# Reading an antibody interface, edit by edit

The residue that gives this site its character is an arginine. It sits in a loop of the target between acidic neighbors, and the antibody reaches it from both of its chains. An arginine offers a positive charge, several hydrogen-bonding groups and a long, partly greasy stem, so it can be approached in more than one way. Around it lie a patch of acid, two prolines and a mostly nonpolar pocket.

The target is a DUF952 domain-containing protein from Actinomycetes, and the binder is an antibody Fv made of a VH and a VL domain. Every structure and every outcome below is computed, not measured in an experiment, so whether any of these designs really binds remains unknown.

Target sequence: MIYHLAEPADWEQAHDSGAYDSSTRGIRLEQQGFIHACKDHDQLKRVAQTIYADKPQLLLLTMDEEKLEAAGLEVRYEPGDSRDPNSEVFPHIYGGAIPLDLIECERYQA

Starting design, VH and VL: VH: EVQLQESGPSLVKPSQTLSLTCSVTGVAITSGVWNWIRKFPGNKFEYMGYITVTGHPEYNPSLKSRISFTRDTSKNQFYLKLNSVTTEDTATYYCAIQLLNIWGAGTTVTVSS VL: DVVMTQSPVSLPVSLGDQASISCRSSQSVLNFLGYNQLHWFLQKPGQSPKLLIYKASNKASGVPDRFSGSGSGTDFTFKISRVEAEDLGVYFCFQGLFKDATFGGGTKLEIK

The two are predicted to dock like this:
Amino acid sequence: MIYHLAEPADWEQAHDSGAYDSSTRGIRLEQQGFIHACKDHDQLKRVAQTIYADKPQLLLLTMDEEKLEAAGLEVRYEPGDSRDPNSEVFPHIYGGAIPLDLIECERYQA
Amino acid sequence: EVQLQESGPSLVKPSQTLSLTCSVTGVAITSGVWNWIRKFPGNKFEYMGYITVTGHPEYNPSLKSRISFTRDTSKNQFYLKLNSVTTEDTATYYCAIQLLNIWGAGTTVTVSS
Amino acid sequence: DVVMTQSPVSLPVSLGDQASISCRSSQSVLNFLGYNQLHWFLQKPGQSPKLLIYKASNKASGVPDRFSGSGSGTDFTFKISRVEAEDLGVYFCFQGLFKDATFGGGTKLEIK
């Protein structure tokens, strides 16, 4: 299982199109080339505290890596800053927007 | 210490392919992120893209149809190919590592008949 | 495209003056790890660019304390507390967050 913090507005927009395409806060998939994710709850908490500290309402998106791969998406474990090879390694989801039926959504509880 | 040096032709004819080499010393090519940048006459920079630490190229969308990056770990070099050049591709070409913290000296390429 | 607007285009100074350069991006440059991917470079005539400030506020190795950077998100400032002759040249900001990373138009720091 891998995890992603989503803003409610981005999740709502994904319902209109049928697929989720936010990479991270304020960054679309087409700009980044992949969707940022977290390998565990420890990474998730640090991201929430680092770039979402001012956001009172977040959604936790949970995805199964095997189901993503079966749908033609690729999960790569890479440095979280692509230009800094010494940065912490995170899962990155390549191959396009994520169909909503591959995503379990719930309210993020800090 | 890490050093980068660009090499290649100084003159290329329109419609041909520009090929440049960046030679790297002081660090293994497999441990870094490698960038190509160019500076046009008139002092405007254009970022062309990079090769990730895992060897995947990422290109500026404006160039994606014409450009490719590769690397050769045995020679400790990485390469730029730019297809179908025009006079608009006349520039000084630079390679750089990671966050552009170290640059090569640059190589000037003129595209002219 | 993320547009980087740099001002002023030319900054005439006397030695010892404070210099201040603005860089504004059309979109936030804050990355997934919480760093502003905004960097400042100096290019002197006949030389390659030199990194001075990375991730908005961190001085690169060997950069004097008179250089500083500040800002976050979309608005960034580069300052020299007391300009020296070796500081003359063209300063560029650069956002390195996206695949189409972009430079500002440059600010020429020159003697009055």
């Amino acid at each position: 299982m891998i995890y992603h913090l989503a803003e409610p507005a981005d999740w709502e927009q994904a319902h209109d199109s049928g697929a989720y395409d936010s990479s991270t806060r304020g960054i679309r998939l087409e700009q980044q080339g992949f969707i940022h994710a977290c390998k565990d709850h420890d990474q998730l908490k640090r991201v929430a505290q680092t770039i979402y500290a001012d956001k009172p309402q977040l959604l936790l998106l949970t995805m199964d890596e095997e189901k993503l791969e079966a749908a033609g998406l690729e999960v790569r474990y890479e440095p979280g800053d692509s230009r800094d090879p010494n940065s912490e390694v995170f899962p990155h989801i390549y191959g396009g927007a994520i169909p909503l039926d591959l995503i379990e959504c719930e309210r993020y509880q800090a | 210490e890490v050093q980068l040096q660009e090499s290649g032709p100084s003159l290329v004819k329109p419609s041909q392919t520009l090929s440049l080499t960046c030679s790297v010393t002081g660090v293994a090519i497999t441990s870094g992120v490698w960038n190509w940048i160019r500076k046009f006459p008139g002092n405007k920079f254009e970022y062309m893209g990079y090769i990730t630490v895992t060897g995947h190229p990422e290109y500026n969308p404006s160039l994606k149809s014409r450009i490719s990056f590769t690397r050769d770990t045995s020679k400790n070099q990485f390469y730029l190919k730019l297809n179908s050049v025009t006079t608009e591709d006349t520039a000084t070409y630079y390679c750089a590592i990671q966050l552009l913290n170290i640059w090569g000296a640059g190589t000037t390429v003129t595209v002219s008949s | 495209d993320v547009v980087m607007t740099q001002s002023p285009v030319s900054l005439p100074v006397s030695l010892g003056d404070q210099a201040s350069i603005s860089c504004r991006s059309s979109q936030s440059v804050l990355n997934f790890l919480g760093y502003n991917q905004l960097h400042w470079f100096l290019q002197k005539p006949g030389q390659s660019p030199k990194l001075l400030i990375y991730k908005a506020s961190n001085k690169a190795s060997g950069v004097p304390d008179r250089f500083s950077g500040s800002g976050s998100g979309t608005d960034f400032t580069f300052k020299i507390s007391r300009v020296e002759a070796e500081d003359l040249g063209v300063y560029f900001c650069f956002q390195g967050l996206f695949k189409d990373a972009t430079f500002g138009g440059g600010t020429k720091l020159e003697i009055k």

Residues are counted sequentially along each chain, not by an antibody numbering scheme. The arginine is the target's R83. In the starting model, VH V33, Y47, Y50 and L99 lie against it, and the backbones of VL G96 and F98 hydrogen-bond to it. Beside it, VL K55 forms a salt bridge with the target's D84, and VL Q37 hydrogen-bonds to D81. VL F32 fills a pocket lined by the target's T24, H36, V47 and F90, with VL L33 next to it against G80, D81 and F90. At the edges, VH V53 and Q98 meet the prolines P79 and P85, while VL Q27, L97 and F98 cover the stretch around G26, I27 and Q31.

Each variant below is compared with the running best, the design that holds the lead at that moment. Try to guess each outcome from the edit alone before reading on.

## 1. VL K99I

The first edit, K99I, falls in CDR-L3 near the target's Q31. Predicted binding is stronger, and I99 is carried forward. In the starting model K99 only grazes E30, Q31, Q32 and G33, without a firm partner for its charge. I99 rests against Q32, and its backbone pairs with the backbone of Q31. A plausible reason is that a nonpolar side chain suits this shallow contact better than a charge with nothing definite to answer it.

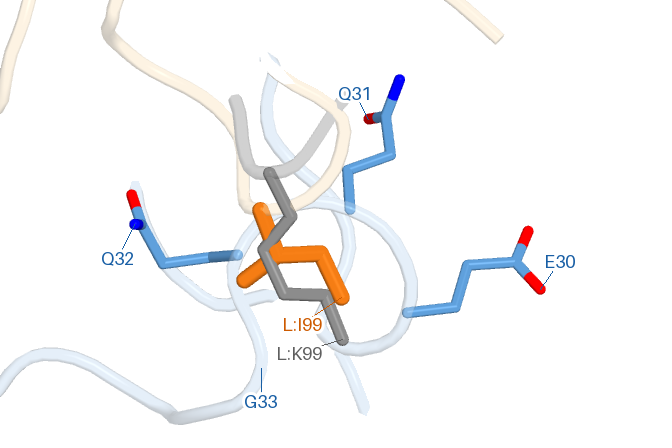
VL K99I near the target's E30, Q31, Q32 and G33, with the old side chain in gray, the new one in orange and the target's residues in blue. In every panel, a dashed line is a polar contact in that particular model; the text counts only contacts that most of the models share.

## 2. VL G96R

This edit puts a long, charged side chain at a CDR-L3 glycine. The calculation strongly disfavors G96R, so G96 stays. The glycine has no side chain, and its backbone hydrogen-bonds to the target's R83. The model cannot place R96 reliably, so its contacts can't be read. The likely problem is bulk, introduced where the chain sits close to the target.

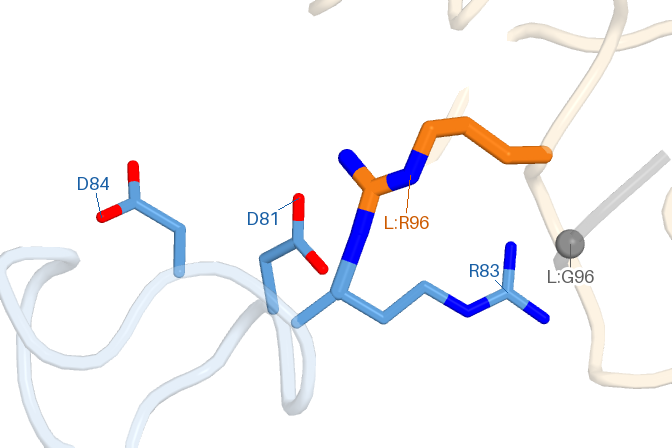
VL G96R near the target's D81, R83 and D84.

## 3. VL F32I

F32I exchanges an aromatic ring in CDR-L1 for a smaller, branched nonpolar side chain. Predicted binding is much weaker, and the running best keeps F32. The phenylalanine touches T24, H36, V47 and F90 of the target; I32 still reaches H36, V47 and F90 but loses T24. Away from the edit, VH V53 also loses its contact with P79. The pocket probably favors the broad, flat face of an aromatic ring, which isoleucine lacks.

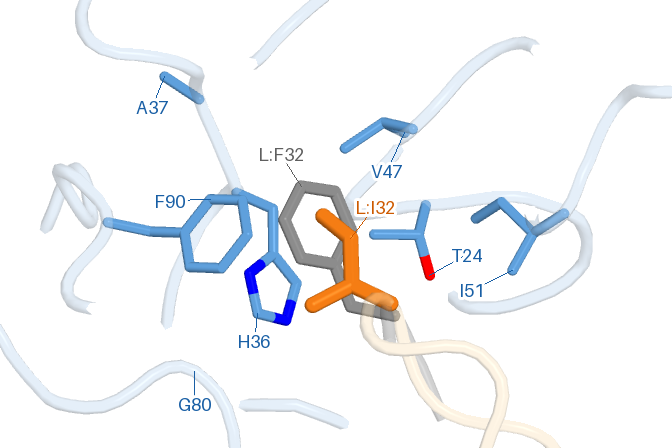
VL F32I in the pocket formed by the target's T24, H36, A37, V47, I51, G80 and F90.

## 4. VH H56Y + VL F32I

Here the same pocket edit is joined by H56Y in CDR-H2. The pair is strongly disfavored by the calculation, and neither edit is kept. Y56 lies against the target's R76 just as H56 does. I32 now touches all four residues that F32 touches, plus G80, and VL L30 gains a contact with I51, while VH V53 again loses P79. The contact list therefore looks almost intact, and the missing aromatic ring remains the likeliest cost. H56Y is never tested alone, so its own effect stays open.

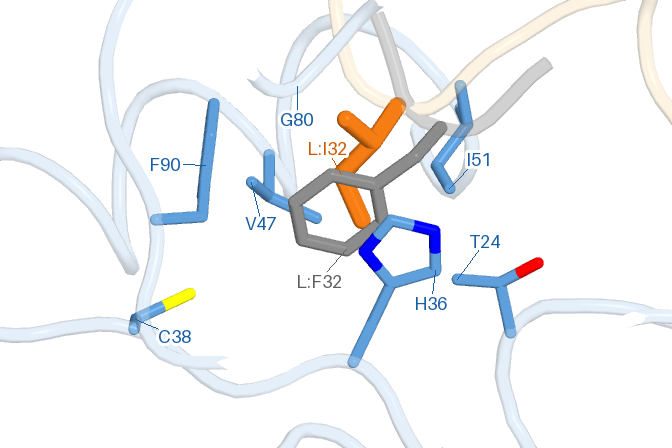
VL F32I, from the variant that also carries VH H56Y, near the target's T24, H36, C38, V47, I51, G80 and F90.

## 5. VH L99T

This edit moves to CDR-H3, where L99T swaps a greasy side chain for a smaller one with a hydroxyl. Predicted binding is much weaker, and L99 stays. Both L99 and T99 lie against the target's R83, so the listed contacts do not account for such a large drop. One inference is that threonine offers less nonpolar surface to cover the arginine's stem.

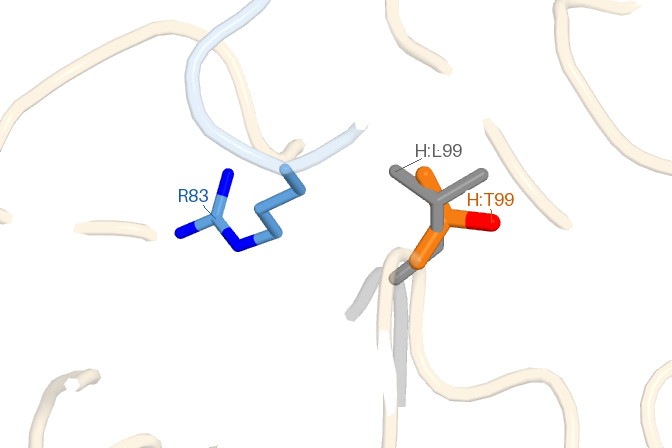
VH L99T beside the target's R83.

## 6. VL L33Q

L33Q replaces a nonpolar CDR-L1 side chain with a polar one of similar length. It is strongly disfavored by the calculation, and L33 remains. The leucine sits against G80, D81 and F90 of the target, whereas Q33 keeps only F90. Elsewhere, VL F32 picks up C38 and VH V53 loses P79. Glutamine's polar end is probably a poor match for a spot that leucine fills with nonpolar surface.

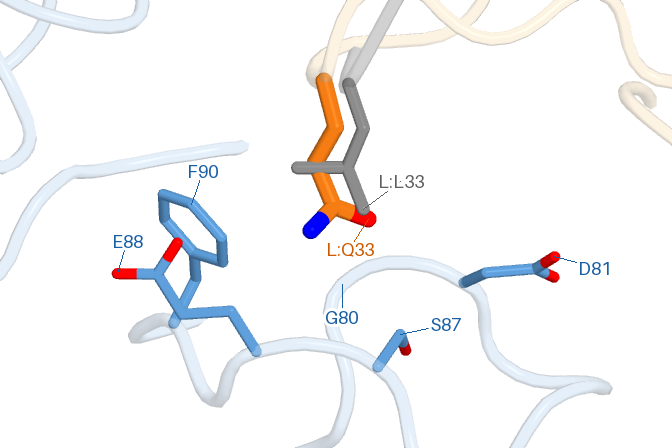
VL L33Q near the target's G80, D81, S87, E88 and F90.

## 7. VL F32Y

F32Y keeps the aromatic ring and adds a hydroxyl. Predicted binding is much weaker, so F32 holds its place. This one is instructive, because Y32 appears to gain: it hydrogen-bonds to the target's H36 and H92 and to the backbone of G80. It still touches T24, H36 and F90 and adds G80, but gives up V47, and VH V53 loses P79. A likely explanation is that burying a polar hydroxyl in a mostly nonpolar pocket costs more than the new hydrogen bonds return.

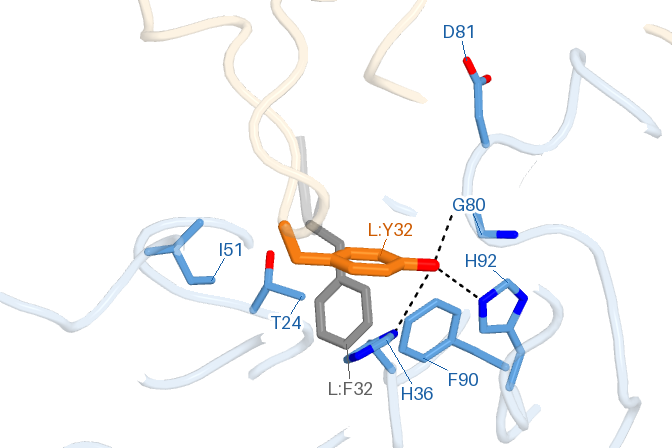
VL F32Y near the target's T24, H36, I51, G80, D81, F90 and H92.

## 8. VL L33R

L33R places a positive charge where a leucine meets the pocket's edge. The calculation strongly disfavors it, and L33 is retained. R33 forms a salt bridge with the target's E88 and still touches F90, but it loses G80 and D81 and comes close to R46, which carries the same charge. That repulsion, together with the lost nonpolar fit, may outweigh the new salt bridge.

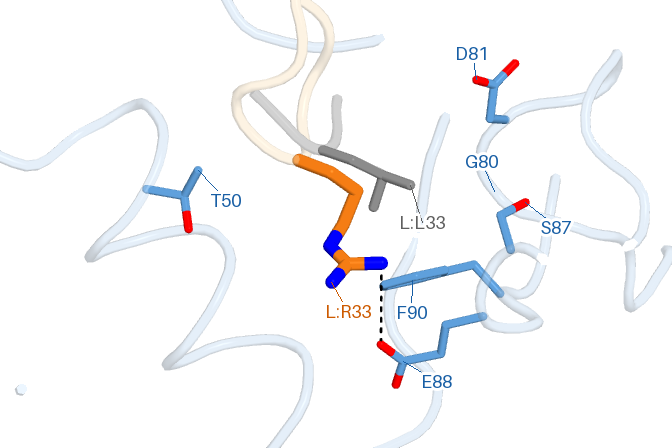
VL L33R near the target's T50, G80, D81, S87, E88 and F90.

## 9. VL F32T

F32T leaves a short, partly polar side chain in the aromatic pocket. Predicted binding is much weaker, and F32 stays once more. T32 reaches T24 and H36 of the target but no longer V47 or F90. Other contacts go too: VH V53 loses both P79 and P85, and VL Q27 loses its hydrogen bond to the backbone of G26. Threonine is probably just too small to fill the space the ring occupies.

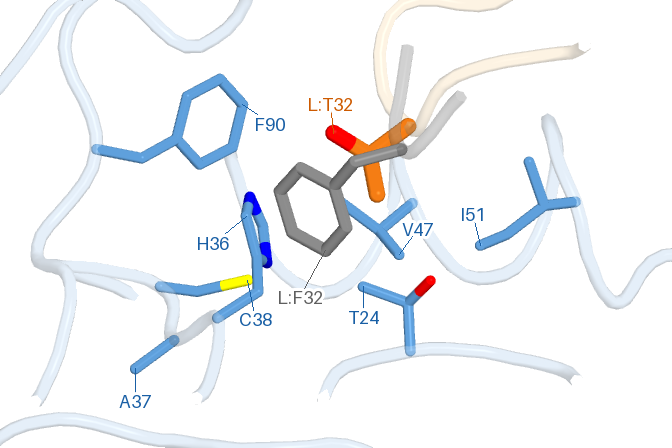
VL F32T near the target's T24, H36, A37, C38, V47, I51 and F90.

## 10. VL K55F

K55F removes a positive charge from CDR-L2 and puts a large aromatic ring in its place. It is strongly disfavored by the calculation, so K55 is kept. In the running best, K55 forms salt bridges with both D81 and D84 of the target. The model gives F55 no dependable position, so any new contacts are unknown. The likely loss is electrostatic: phenylalanine has no charge to offer two aspartates.

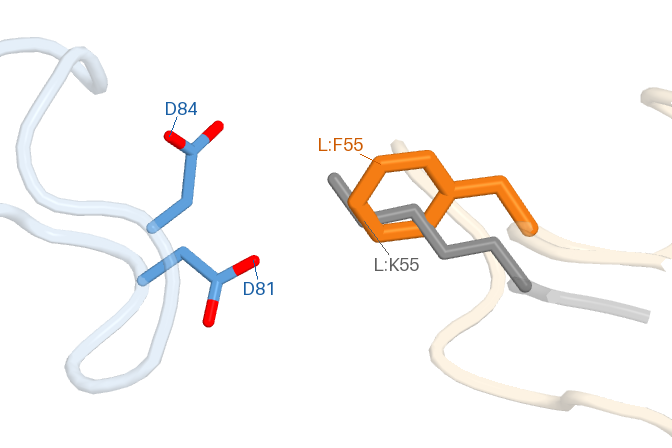
VL K55F near the target's D81 and D84.

## 11. VL A101S

A101S is a small change in CDR-L3, adding a single hydroxyl. Predicted binding is stronger, and S101 joins I99 in the running best. A101 makes only slight contact with the target's R83, whereas S101 hydrogen-bonds to it. The F98 backbone also hydrogen-bonds to R83 in this model, while VH Y47 loses its hydrogen bond to R83 and VL K55 loses its salt bridge with D81. The gain plausibly comes from giving the arginine a polar partner without adding much bulk.

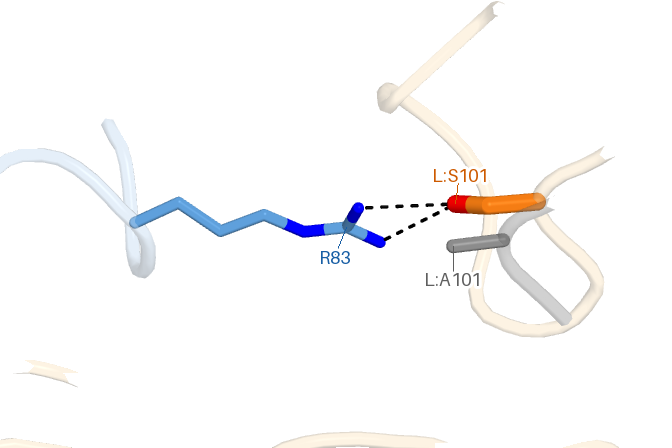
VL A101S beside the target's R83.

## 12. VL N31K + VL G96E

This variant pairs a new positive charge in CDR-L1 with a negative one at the CDR-L3 glycine. Predicted binding is much weaker, and both original residues stay. N31 makes only light contact with I51 and D81 of the target, while the backbone of G96 hydrogen-bonds to R83. Neither K31 nor E96 can be placed with confidence. On paper each charge faces an opposite one, so charge alone does not predict this result. Bulk at position 96 is a possible cause, as it is for G96R, but the two edits are not separated.

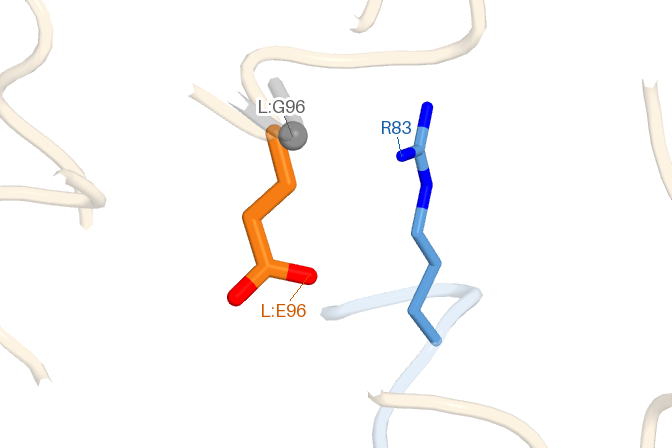
VL G96E, laid onto the earlier design's pose, near the target's R83.

## 13. VL F32I + VL N36Y

F32I returns, now on the newer running best and alongside N36Y in CDR-L1. Predicted binding is weaker, and neither edit is kept. I32 touches H36, V47, G80 and F90 of the target but not T24. Neither N36 nor Y36 holds a steady contact with the target. Elsewhere, VH Y47 and Y50 gain hydrogen bonds to R83 and S82, and VL L30 reaches I51; VL Q37 loses its hydrogen bond to D81, and the F98 backbone loses R83. The absent aromatic ring is again a reasonable suspect, though the contacts can't divide the effect between the two edits.

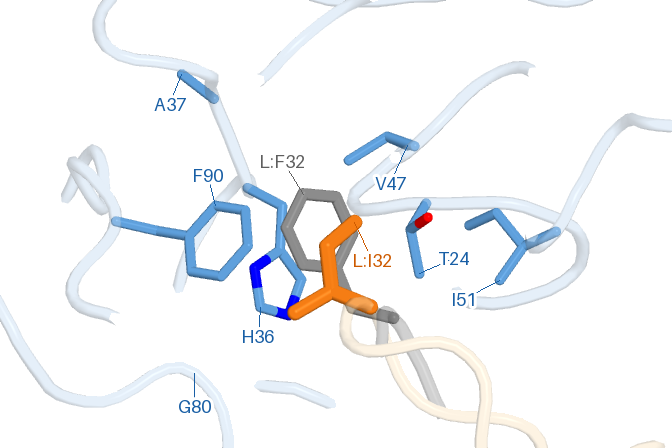
VL F32I, from the variant that also carries VL N36Y, near the target's T24, H36, A37, V47, I51, G80 and F90.

## 14. VL F32I

The same pocket edit now stands alone on the same running best. The calculation strongly disfavors it, and F32 remains. This time I32 touches T24, H36, V47 and F90, exactly the residues F32 touches. VH Y47 and Y50 and VL L30 make the same gains as in the previous variant, and the F98 backbone again loses its hydrogen bond to R83. Matching contacts with a much poorer prediction suggest that the kind of surface matters, not just which residues are reached. The drop is larger than with N36Y present, and the contacts do not explain why.

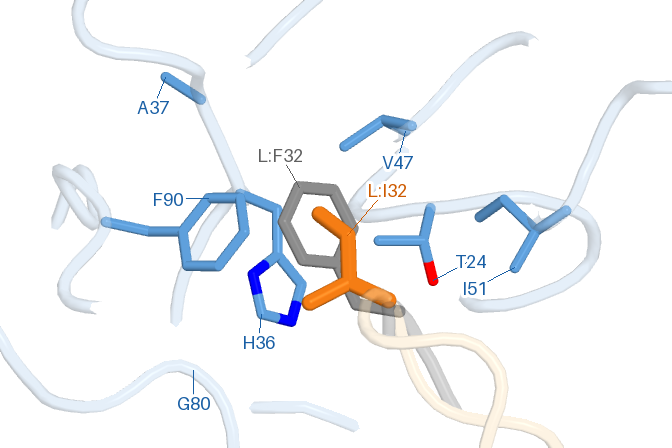
VL F32I near the target's T24, H36, A37, V47, I51, G80 and F90.

## 15. VH Q98N + VL N31D

This variant shortens a polar side chain in CDR-H3 and adds a negative charge in CDR-L1. Predicted binding is stronger, and both edits enter the running best. N98 stays against the target's P85, as Q98 does. D31 lies close to D81, a pairing of like charges that should be unfavorable by itself. Yet VL K55 regains its salt bridge with D81, which may help offset that repulsion. The two edits are never tested apart, so the credit can't be assigned to either.

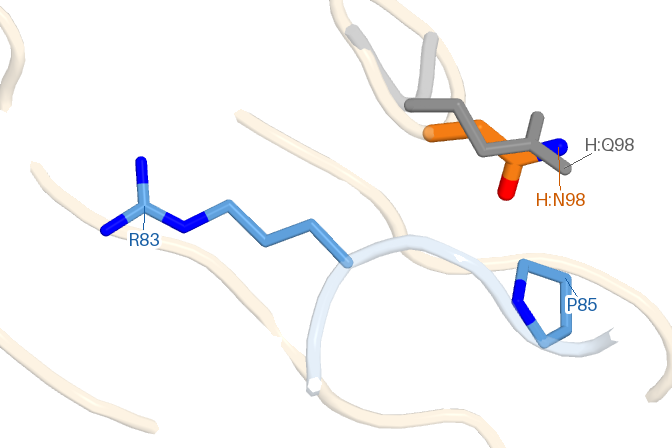
VH Q98N near the target's R83 and P85.

## The overall best design

The best design is this last variant, which carries VH Q98N with VL N31D, K99I and A101S. Its predicted binding is far stronger than that of the starting design.

Final design, VH and VL: VH: EVQLQESGPSLVKPSQTLSLTCSVTGVAITSGVWNWIRKFPGNKFEYMGYITVTGHPEYNPSLKSRISFTRDTSKNQFYLKLNSVTTEDTATYYCAINLLNIWGAGTTVTVSS VL: DVVMTQSPVSLPVSLGDQASISCRSSQSVLDFLGYNQLHWFLQKPGQSPKLLIYKASNKASGVPDRFSGSGSGTDFTFKISRVEAEDLGVYFCFQGLFIDSTFGGGTKLEIK

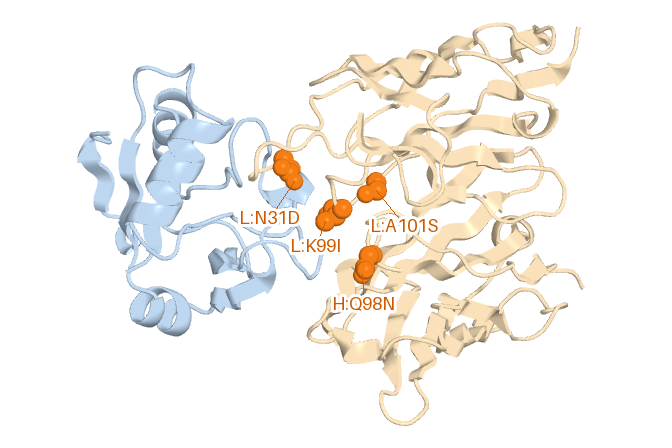
The whole final complex, with the target in pale blue, the binder in pale orange and the side chains that differ from the start shown as orange spheres.

## What this target wants from a binder

The predictions favor a binder that keeps phenylalanine at VL 32. Isoleucine, threonine and tyrosine all fare worse there, which points to a side chain that is both aromatic and free of polar groups. Next to it, VL 33 favors leucine over glutamine or arginine, even though the arginine finds a salt bridge.

Around the target's R83, the predictions favor close backbone contact and modest side chains. VL 96 is best left as glycine: arginine fails there, and glutamate fails in a variant with a second edit. A small hydroxyl at VL 101 is favored, as is leucine over threonine at VH 99. Toward the acidic D81 and D84, VL 55 should keep its positive charge, although phenylalanine is the only replacement tried.

At the rim, nonpolar isoleucine at VL 99 is favored over lysine. Asparagine at VH 98 and aspartate at VL 31 are favored only as a pair, and the aspartate's closeness to D81 leaves its own value in doubt. The broad caution is to avoid polar groups in the aromatic pocket and bulk at the glycine, and not to trust a new hydrogen bond or salt bridge until its cost to the surrounding fit is weighed.